The target is a bacterial VOC domain-containing protein, or possibly one domain of it. Its binding site spans strands and loops, where aromatic side chains lie among acidic ones.

Target sequence: MPAHEKINYVEYPTRNLPATKAFFQATFGWRFTDYGPDYAAFADEGLDGGFFSAEMSARSDNGSALIVFYSAQLEDTLAKVEAAGGEIVKPIFSFPGGRRFHFVEPGGNEFAVWSEPDGQ

Starting minibinder, 68 residues: SFAEEERRLRQAFRFVMARLFMWRARKRAESDGDDEDEIEREFRRRLRNIEESFLANLEPIRRRRRQQ

A model of the two together, with the target as the first chain:
Amino acid sequence: MPAHEKINYVEYPTRNLPATKAFFQATFGWRFTDYGPDYAAFADEGLDGGFFSAEMSARSDNGSALIVFYSAQLEDTLAKVEAAGGEIVKPIFSFPGGRRFHFVEPGGNEFAVWSEPDGQ
Amino acid sequence: SFAEEERRLRQAFRFVMARLFMWRARKRAESDGDDEDEIEREFRRRLRNIEESFLANLEPIRRRRRQQ
Repeated sequence: MPAHEKINYVEYPTRNLPATKAFFQATFGWRFTDYGPDYAAFADEGLDGGFFSAEMSARSDNGSALIVFYSAQLEDTLAKVEAAGGEIVKPIFSFPGGRRFHFVEPGGNEFAVWSEPDGQ
Repeated sequence: SFAEEERRLRQAFRFVMARLFMWRARKRAESDGDDEDEIEREFRRRLRNIEESFLANLEPIRRRRRQQ
């Protein structure tokens, strides 16, 4: 049930809807439901949302919101991202409280993945 | 649960419909009137695709529900 005045749903563009779907299916096991050829929805992945076909992308350098995944096995997740066709645009770096990398999926959108500090 | 599956399908349907209506509103605002019939024809085509997808997505869930 939606909660009054709380975040409920996210929408992302993609330059290549089939490739975006394949990426999230292969990397994170997401399942999609299609609504015509230009929209695919995902649910129960921490937030519900949809990808729509458009000639634009969400990137840090254009001020878009950034979704950050959590991983307990950060290097393993990075390898899965690359194997599924994602591009690592910021390699793993450390900061107080964690480690993180950024990737761009085949449809053009940027995401990040974080983990606890190494050896913690 | 079946109810949660249907809710998620209806949720996504709601948002893709909102995007379709925003698309038509934008096209009409950009138009000088010469392409109104083309805009409406494309809107109905997209609407049909979305509605058919929604019903197709629902039917397996509703079928399983009735078999329970």

The binder meets the site with two helices, both touching target Tyr35. All structures and binding effects described here are inferred by computation, not observed in experiments. Each variant is made from, and compared with, the best design so far, called the incumbent.

What does F13L + R19M do? In the binder's first helix, Phe13 rests against target Tyr35, while Arg19 forms a salt bridge with target Glu11 and lies against Tyr39 and Phe52.

Prediction: The variant ranks worse. Leu13 still touches Tyr35, but Met19 keeps only Phe52. Losing the charge pair is a likely cost, though the substitutions are not separated.

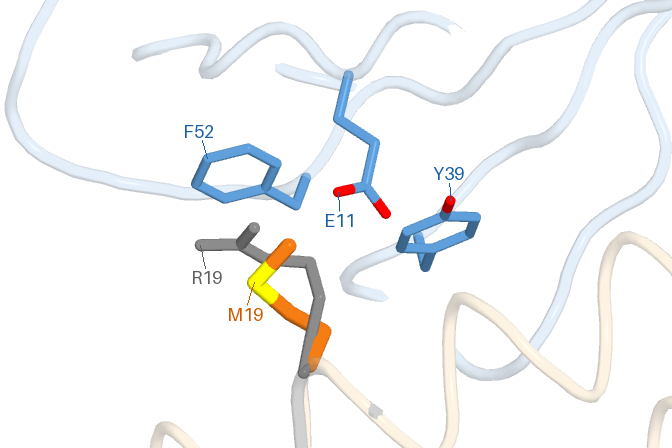
R19M near target Glu11, Tyr39 and Phe52, with the old side chain gray, the new one orange and target residues blue. Each close-up shows one of several predicted models, with close polar atoms joined by dashes; only those that persist from model to model count as bonds in the text.

How does R8G + S53R fare? Binder Arg8 pairs with target Asp44. Ser53, in the second helix, touches target Tyr35 and hydrogen-bonds to the Gly36 backbone.

Prediction: It is predicted to bind far worse, and no reliable binding mode emerges. Glycine removes a salt bridge and may loosen the helix, while arginine may crowd position 53.

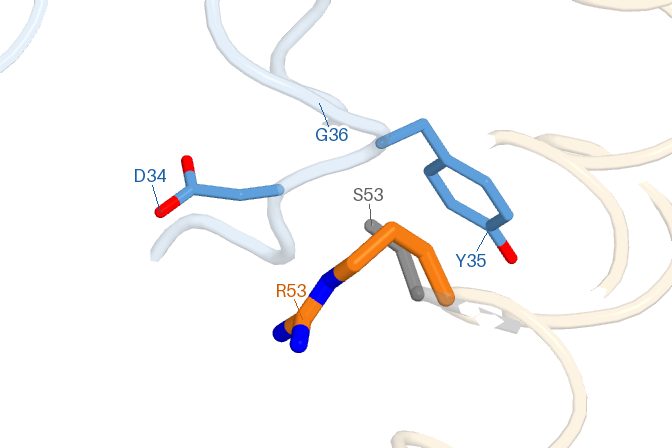
S53R beside target Asp34, Tyr35 and Gly36.

What about S53D alone, replacing the same serine beside target Tyr35 and Gly36?

Prediction: The ranking is about unchanged, and the incumbent stays. Asp53 keeps serine's contacts and adds target Asp34, so a short acid appears to be tolerated.

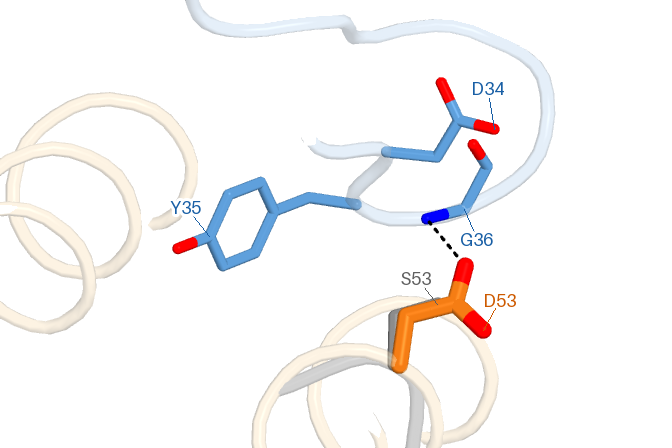
S53D beside target Asp34, Tyr35 and Gly36.

What follows from R8K + V16A + S53D? Binder Arg8 pairs with target Asp44, Val16 sits against target Tyr35 and Tyr39, and Ser53 bonds to target Gly36.

Prediction: The calculation favors this variant, which becomes the incumbent. Lys8 bridges both target Asp44 and Asp48, and Ala16 retains the tyrosines. Binder Arg46 now pairs with target Asp38, and binder Asn49 meets target Pro37. Since S53D alone was neutral, the gain may come from lysine's charge pairing, a closer fit around alanine, or the combination.

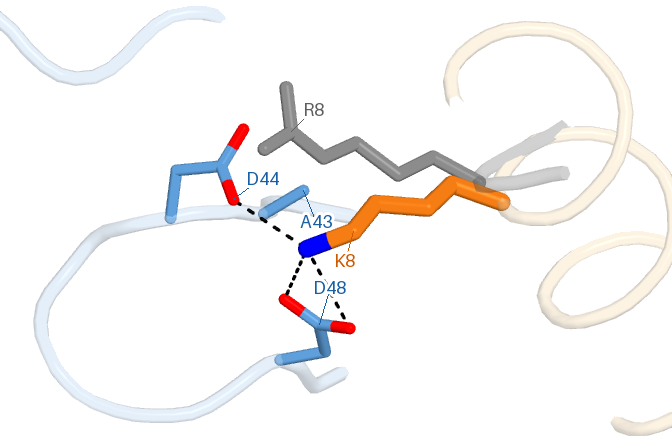
R8K near target Ala43, Asp44 and Asp48.

How does R7Y + L9D + A16E compare? On the first helix, Arg7 touches target Met1 and Pro2, Leu9 touches target Thr33, and Ala16 faces target Tyr35 and Tyr39.

Prediction: It ranks far worse, with no dependable placement. The new carboxylates probably suit neither the aromatic surface nor the acids around it.

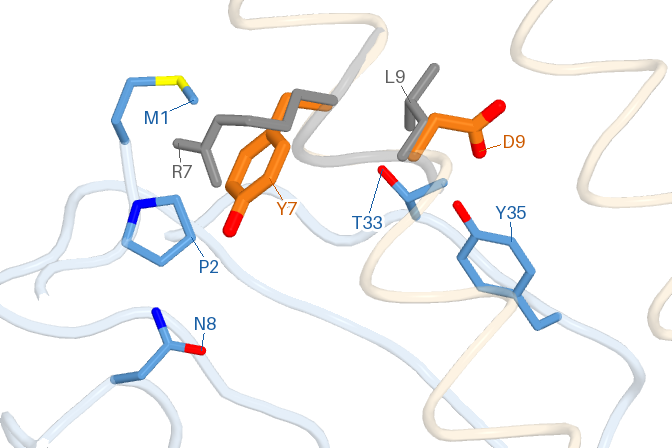
R7Y + L9D laid onto the earlier design's pose, near target Met1, Pro2, Thr33 and Tyr35.

What is the effect of Q11Y + A12I + A16Y? Binder Gln11 touches target Tyr9 and hydrogen-bonds to Asp48, and both alanines lie against target Tyr35.

Prediction: A much weaker binder is expected, and its position is uncertain. Larger side chains on this face plausibly hold the helix away from the target.

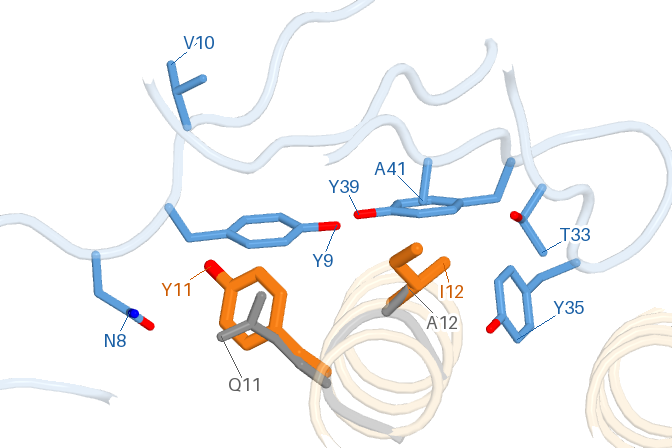
Q11Y + A12I laid onto the earlier design's pose, near target Asn8, Tyr9, Tyr35 and Tyr39.

Where does E4R + F15V rank? Binder Glu4 only grazes target Met1, while Phe15 leans on target Tyr9.

Prediction: Far worse, without a trustworthy arrangement. Valine lacks the ring's reach and is less at home in a helix, making F15V the likelier cause, although E4R cannot be cleared.

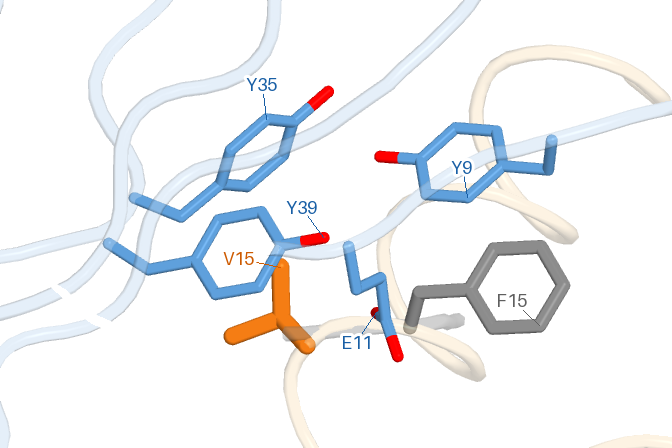
F15V among target Tyr9, Glu11, Tyr35 and Tyr39.

What happens with K8R + A16Q + D53S? Binder Lys8 bridges target Asp44 and Asp48, Ala16 meets target Tyr35 and Tyr39, and Asp53 lies along target Asp34 to Gly36.

Prediction: The calculation strongly disfavors it and settles on no clear pose. This is simply the starting design with glutamine in place of Val16, which suggests that a longer, polar side chain fits poorly against the tyrosines.

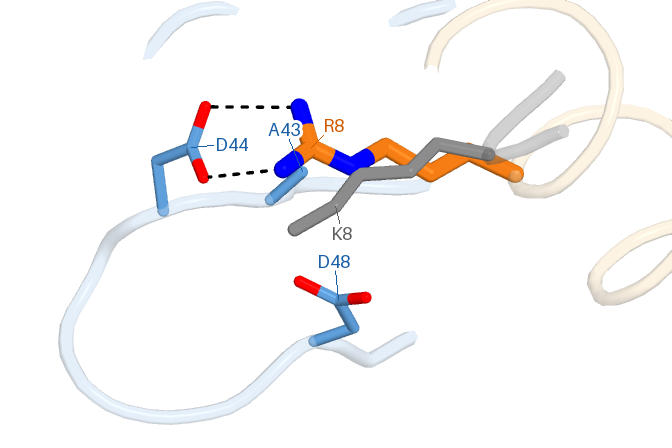
K8R near target Ala43, Asp44 and Asp48.

How does Q11K + R19I + N57M fare? Binder Gln11 bonds to target Asp48, and Arg19 pairs with target Glu11. Asn57, on the second helix, touches target Thr33 and bonds to the Asp34 backbone.

Prediction: It is predicted to bind worse. Lys11 pairs with Asp48, but binder Lys8 loses that partner, as though the lysines compete. Ile19 and Met57 still pack against the target but lack the salt bridge and hydrogen bond, probably adding to the cost.

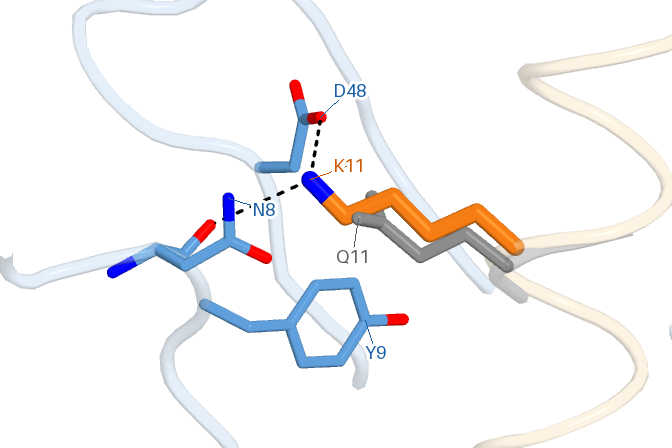
Q11K near target Asn8, Tyr9 and Asp48.

What does M22D + R46K do? Met22, in the binder's first helix, has no steady target contact; Arg46, in the second, pairs with target Asp38.

Prediction: The variant ranks better and becomes the incumbent. Lys46 keeps the salt bridge, Asp22 finds no lasting partner, and binder Gln11 loses its bond to target Asp48. These contacts do not explain the gain.

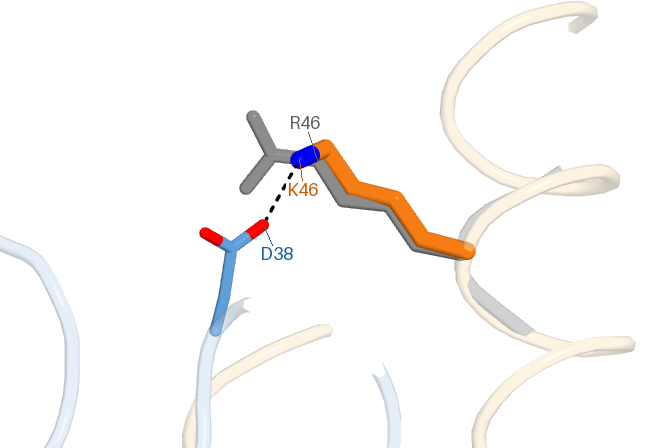
R46K beside target Asp38.

What comes of K46N + I50F + D53Y? Along the binder's second helix, Lys46 pairs with target Asp38, while Ile50 and Asp53 both touch target Tyr35.

Prediction: Binding is expected to be much weaker, and no convincing complex emerges. Asparagine cannot form the salt bridge, and the new rings may crowd Tyr35.

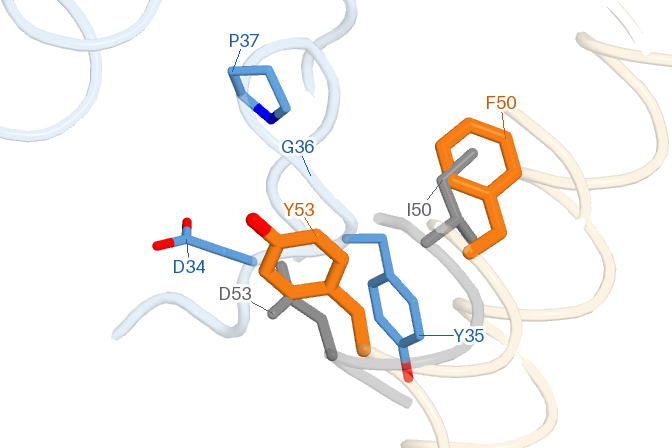
I50F + D53Y beside target Asp34, Tyr35, Gly36 and Pro37.

How does A16I + R19K + N57M compare? Binder Ala16 touches target Tyr35 and Tyr39, Arg19 pairs with target Glu11, and Asn57 bonds to target Asp34.

Prediction: It ranks far worse and cannot be placed reliably. Lysine preserves the charge, so the cause may be arginine's lost shape, the bulk of Ile16 or the missing amide at 57.

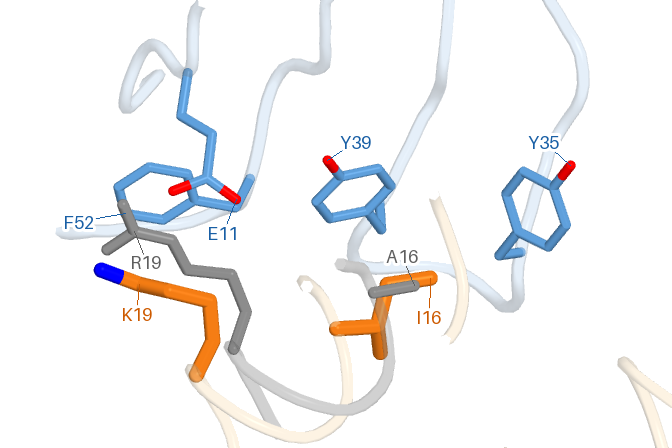
A16I + R19K among target Glu11, Tyr35, Tyr39 and Phe52.

What is the effect of A18D, at a first-helix position with no steady target contact?

Prediction: It is predicted to bind better and becomes the incumbent. Asp18 makes no steady contact either, so the interface offers no explanation. It might stabilize the helix by pairing with binder Arg14, one turn away.

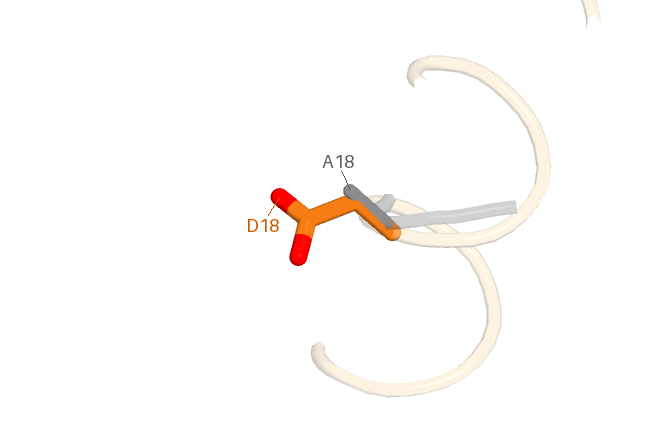
A18D, with no target residue close enough to draw.

What about L9P? Binder Leu9 touches target Thr33 and makes a backbone hydrogen bond to Tyr35.

Prediction: The calculation disfavors it. Pro9 keeps the hydrogen bond but loses Thr33, and proline, lacking a backbone NH, probably strains the helix.

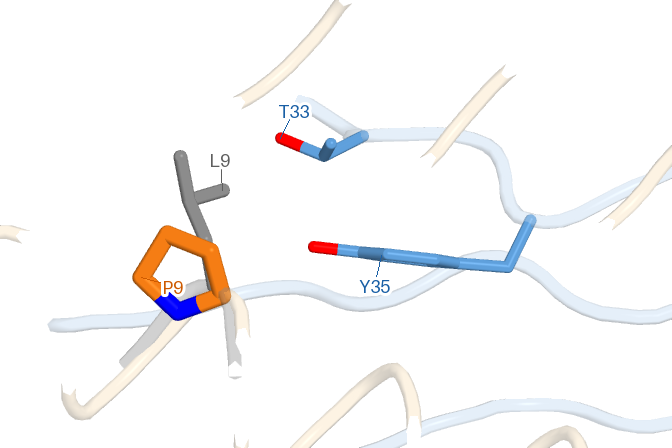
L9P beside target Thr33 and Tyr35.

Where does L9N + N57Y rank? Binder Leu9 and Asn57 both touch target Thr33, and Asn57 also bonds to the target's Asp34 backbone.

Prediction: It ranks worse. Asn9 trades Thr33 for an added hydrogen bond to target Tyr35, while Tyr57 keeps its bond and spreads across Thr33 to Tyr35. The new contacts may not repay the cost of burying polar groups or accommodating the ring.

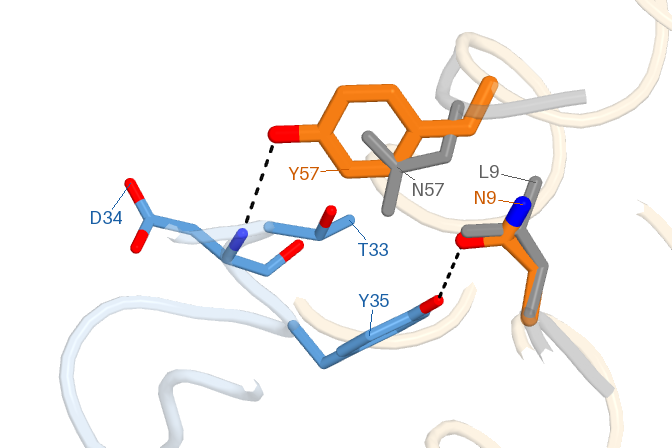
L9N + N57Y near target Thr33, Asp34 and Tyr35.

What happens with N49A + P60A in the second helix? Asn49 rests on target Pro37, while Pro60 has no regular target partner.

Prediction: The calculation has no clear preference, so the incumbent stays. Ala49 only brushes target Gly36 and Pro37, binder Asn57 loses its hydrogen bond, and binder Leu9 gains packing against target Tyr35. The lost contacts seem minor or compensated.

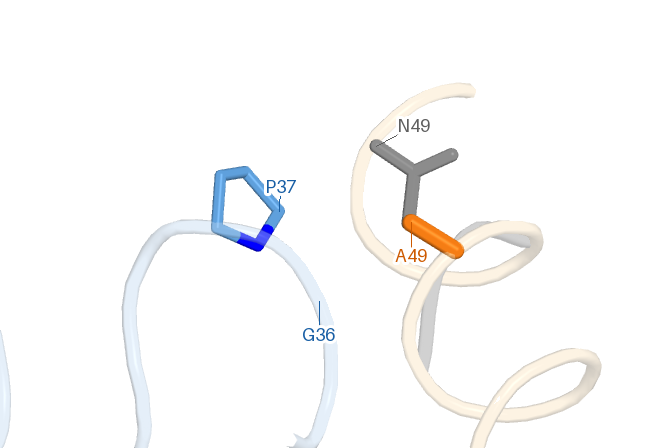
N49A beside target Gly36 and Pro37.

How does M17L fare? This first-helix methionine makes no persistent contact with the target.

Prediction: It ranks about level and is not kept. Leu17 also stays off the target, consistent with a mild exchange of hydrophobic side chains.

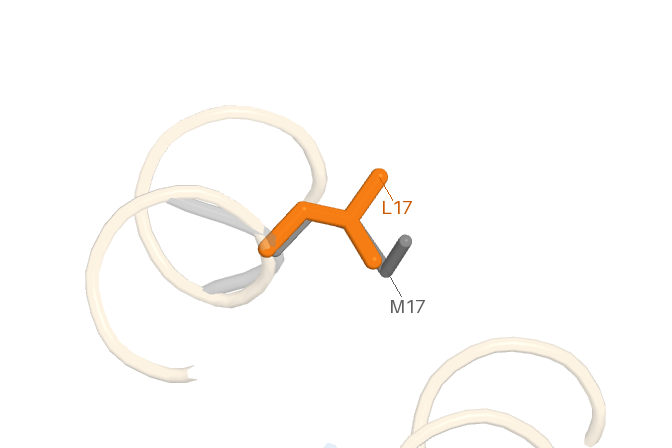
M17L, with no target residue close enough to draw.

What does F13A + D35K + P60A do? Binder Phe13 touches target Tyr35; the binder's own Asp35, in a loop, and Pro60 have no steady target partners.

Prediction: Expected binding is about the same, and the incumbent remains. Ala13 still reaches Tyr35, suggesting that the ring is dispensable. Binder Asn57 loses its contacts with target Thr33 and Asp34 at no evident net cost.

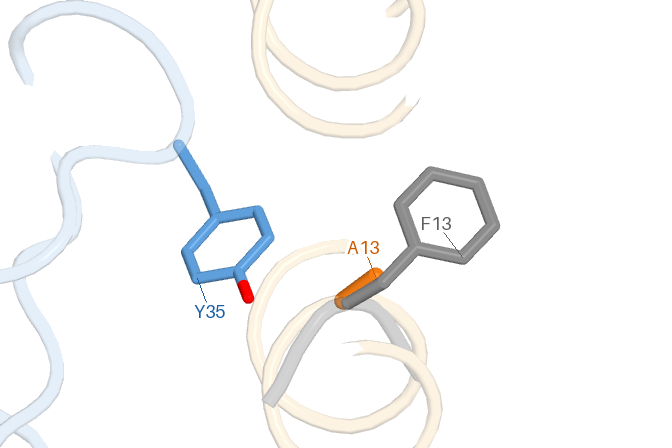
F13A beside target Tyr35.

What follows from L9N + F13A? Binder Leu9 contacts target Thr33 and Tyr35, and Phe13 also lies against Tyr35.

Prediction: The ranking hardly moves, and the variant is not adopted. Asn9 packs against and hydrogen-bonds to Tyr35, and Ala13 still touches it, while binder Ala16 and Phe54 lose it. Asn9 is tolerated here, so the decline with L9N + N57Y may reflect Tyr57 or that combination.

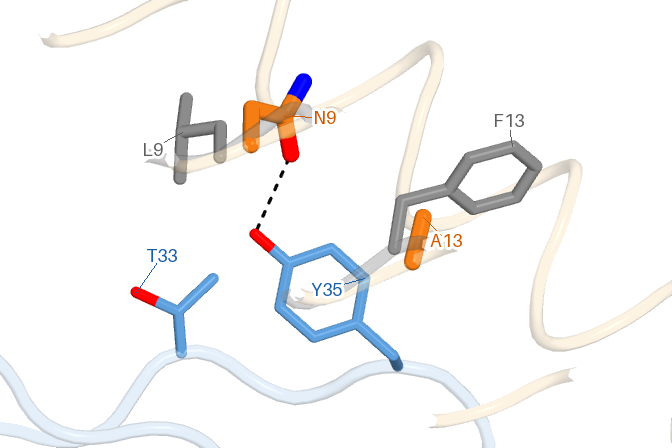
L9N + F13A beside target Thr33 and Tyr35.

The best design overall is the incumbent established by A18D. It carries R8K + V16A + A18D + M22D + R46K + S53D and is predicted to bind far better than the start, with a confidently modelled interface.

Final sequence: SFAEEERKLRQAFRFAMDRLFDWRARKRAESDGDDEDEIEREFRRKLRNIEEDFLANLEPIRRRRRQQ

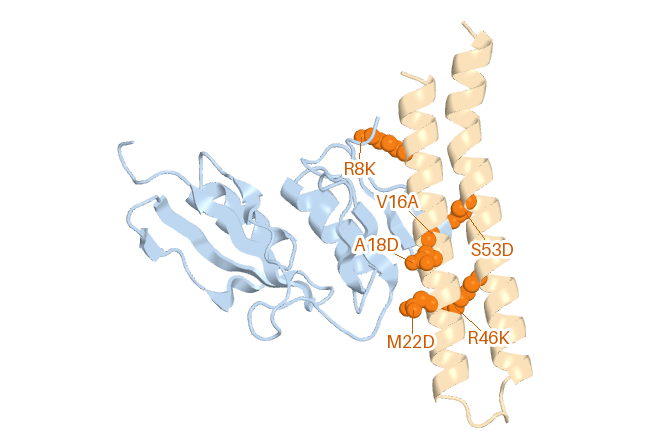
The final complex, with the target pale blue, the binder pale orange and side chains that differ from the start as orange spheres.

The predictions favor two helices fitted closely around target Tyr35, using binder Leu9, Ala12, Phe13, Ala16, Ile50, Asp53 and Phe54, with Phe15 and Gln11 against target Tyr9. Small side chains appear to suit positions 12 and 16, and a short polar one suits 53. Positions 13 and 49 accept alanine, and Asn57's hydrogen bond seems optional, though every variant with a larger residue there ranks worse.

Around this core, the calculation favors positive charges matched to the target's acids: Lys8 with Asp44 and Asp48, Arg19 with Glu11, and Lys46 with Asp38. Off the interface, aspartate is favored at 18 and, together with R46K, at 22. The features to avoid, mostly inferred from combined substitutions, are extra bulk or new acids on the first helix's contact face, large residues at 50 and 53, glycine or proline within the first helix, and the loss of Phe15 or Arg19.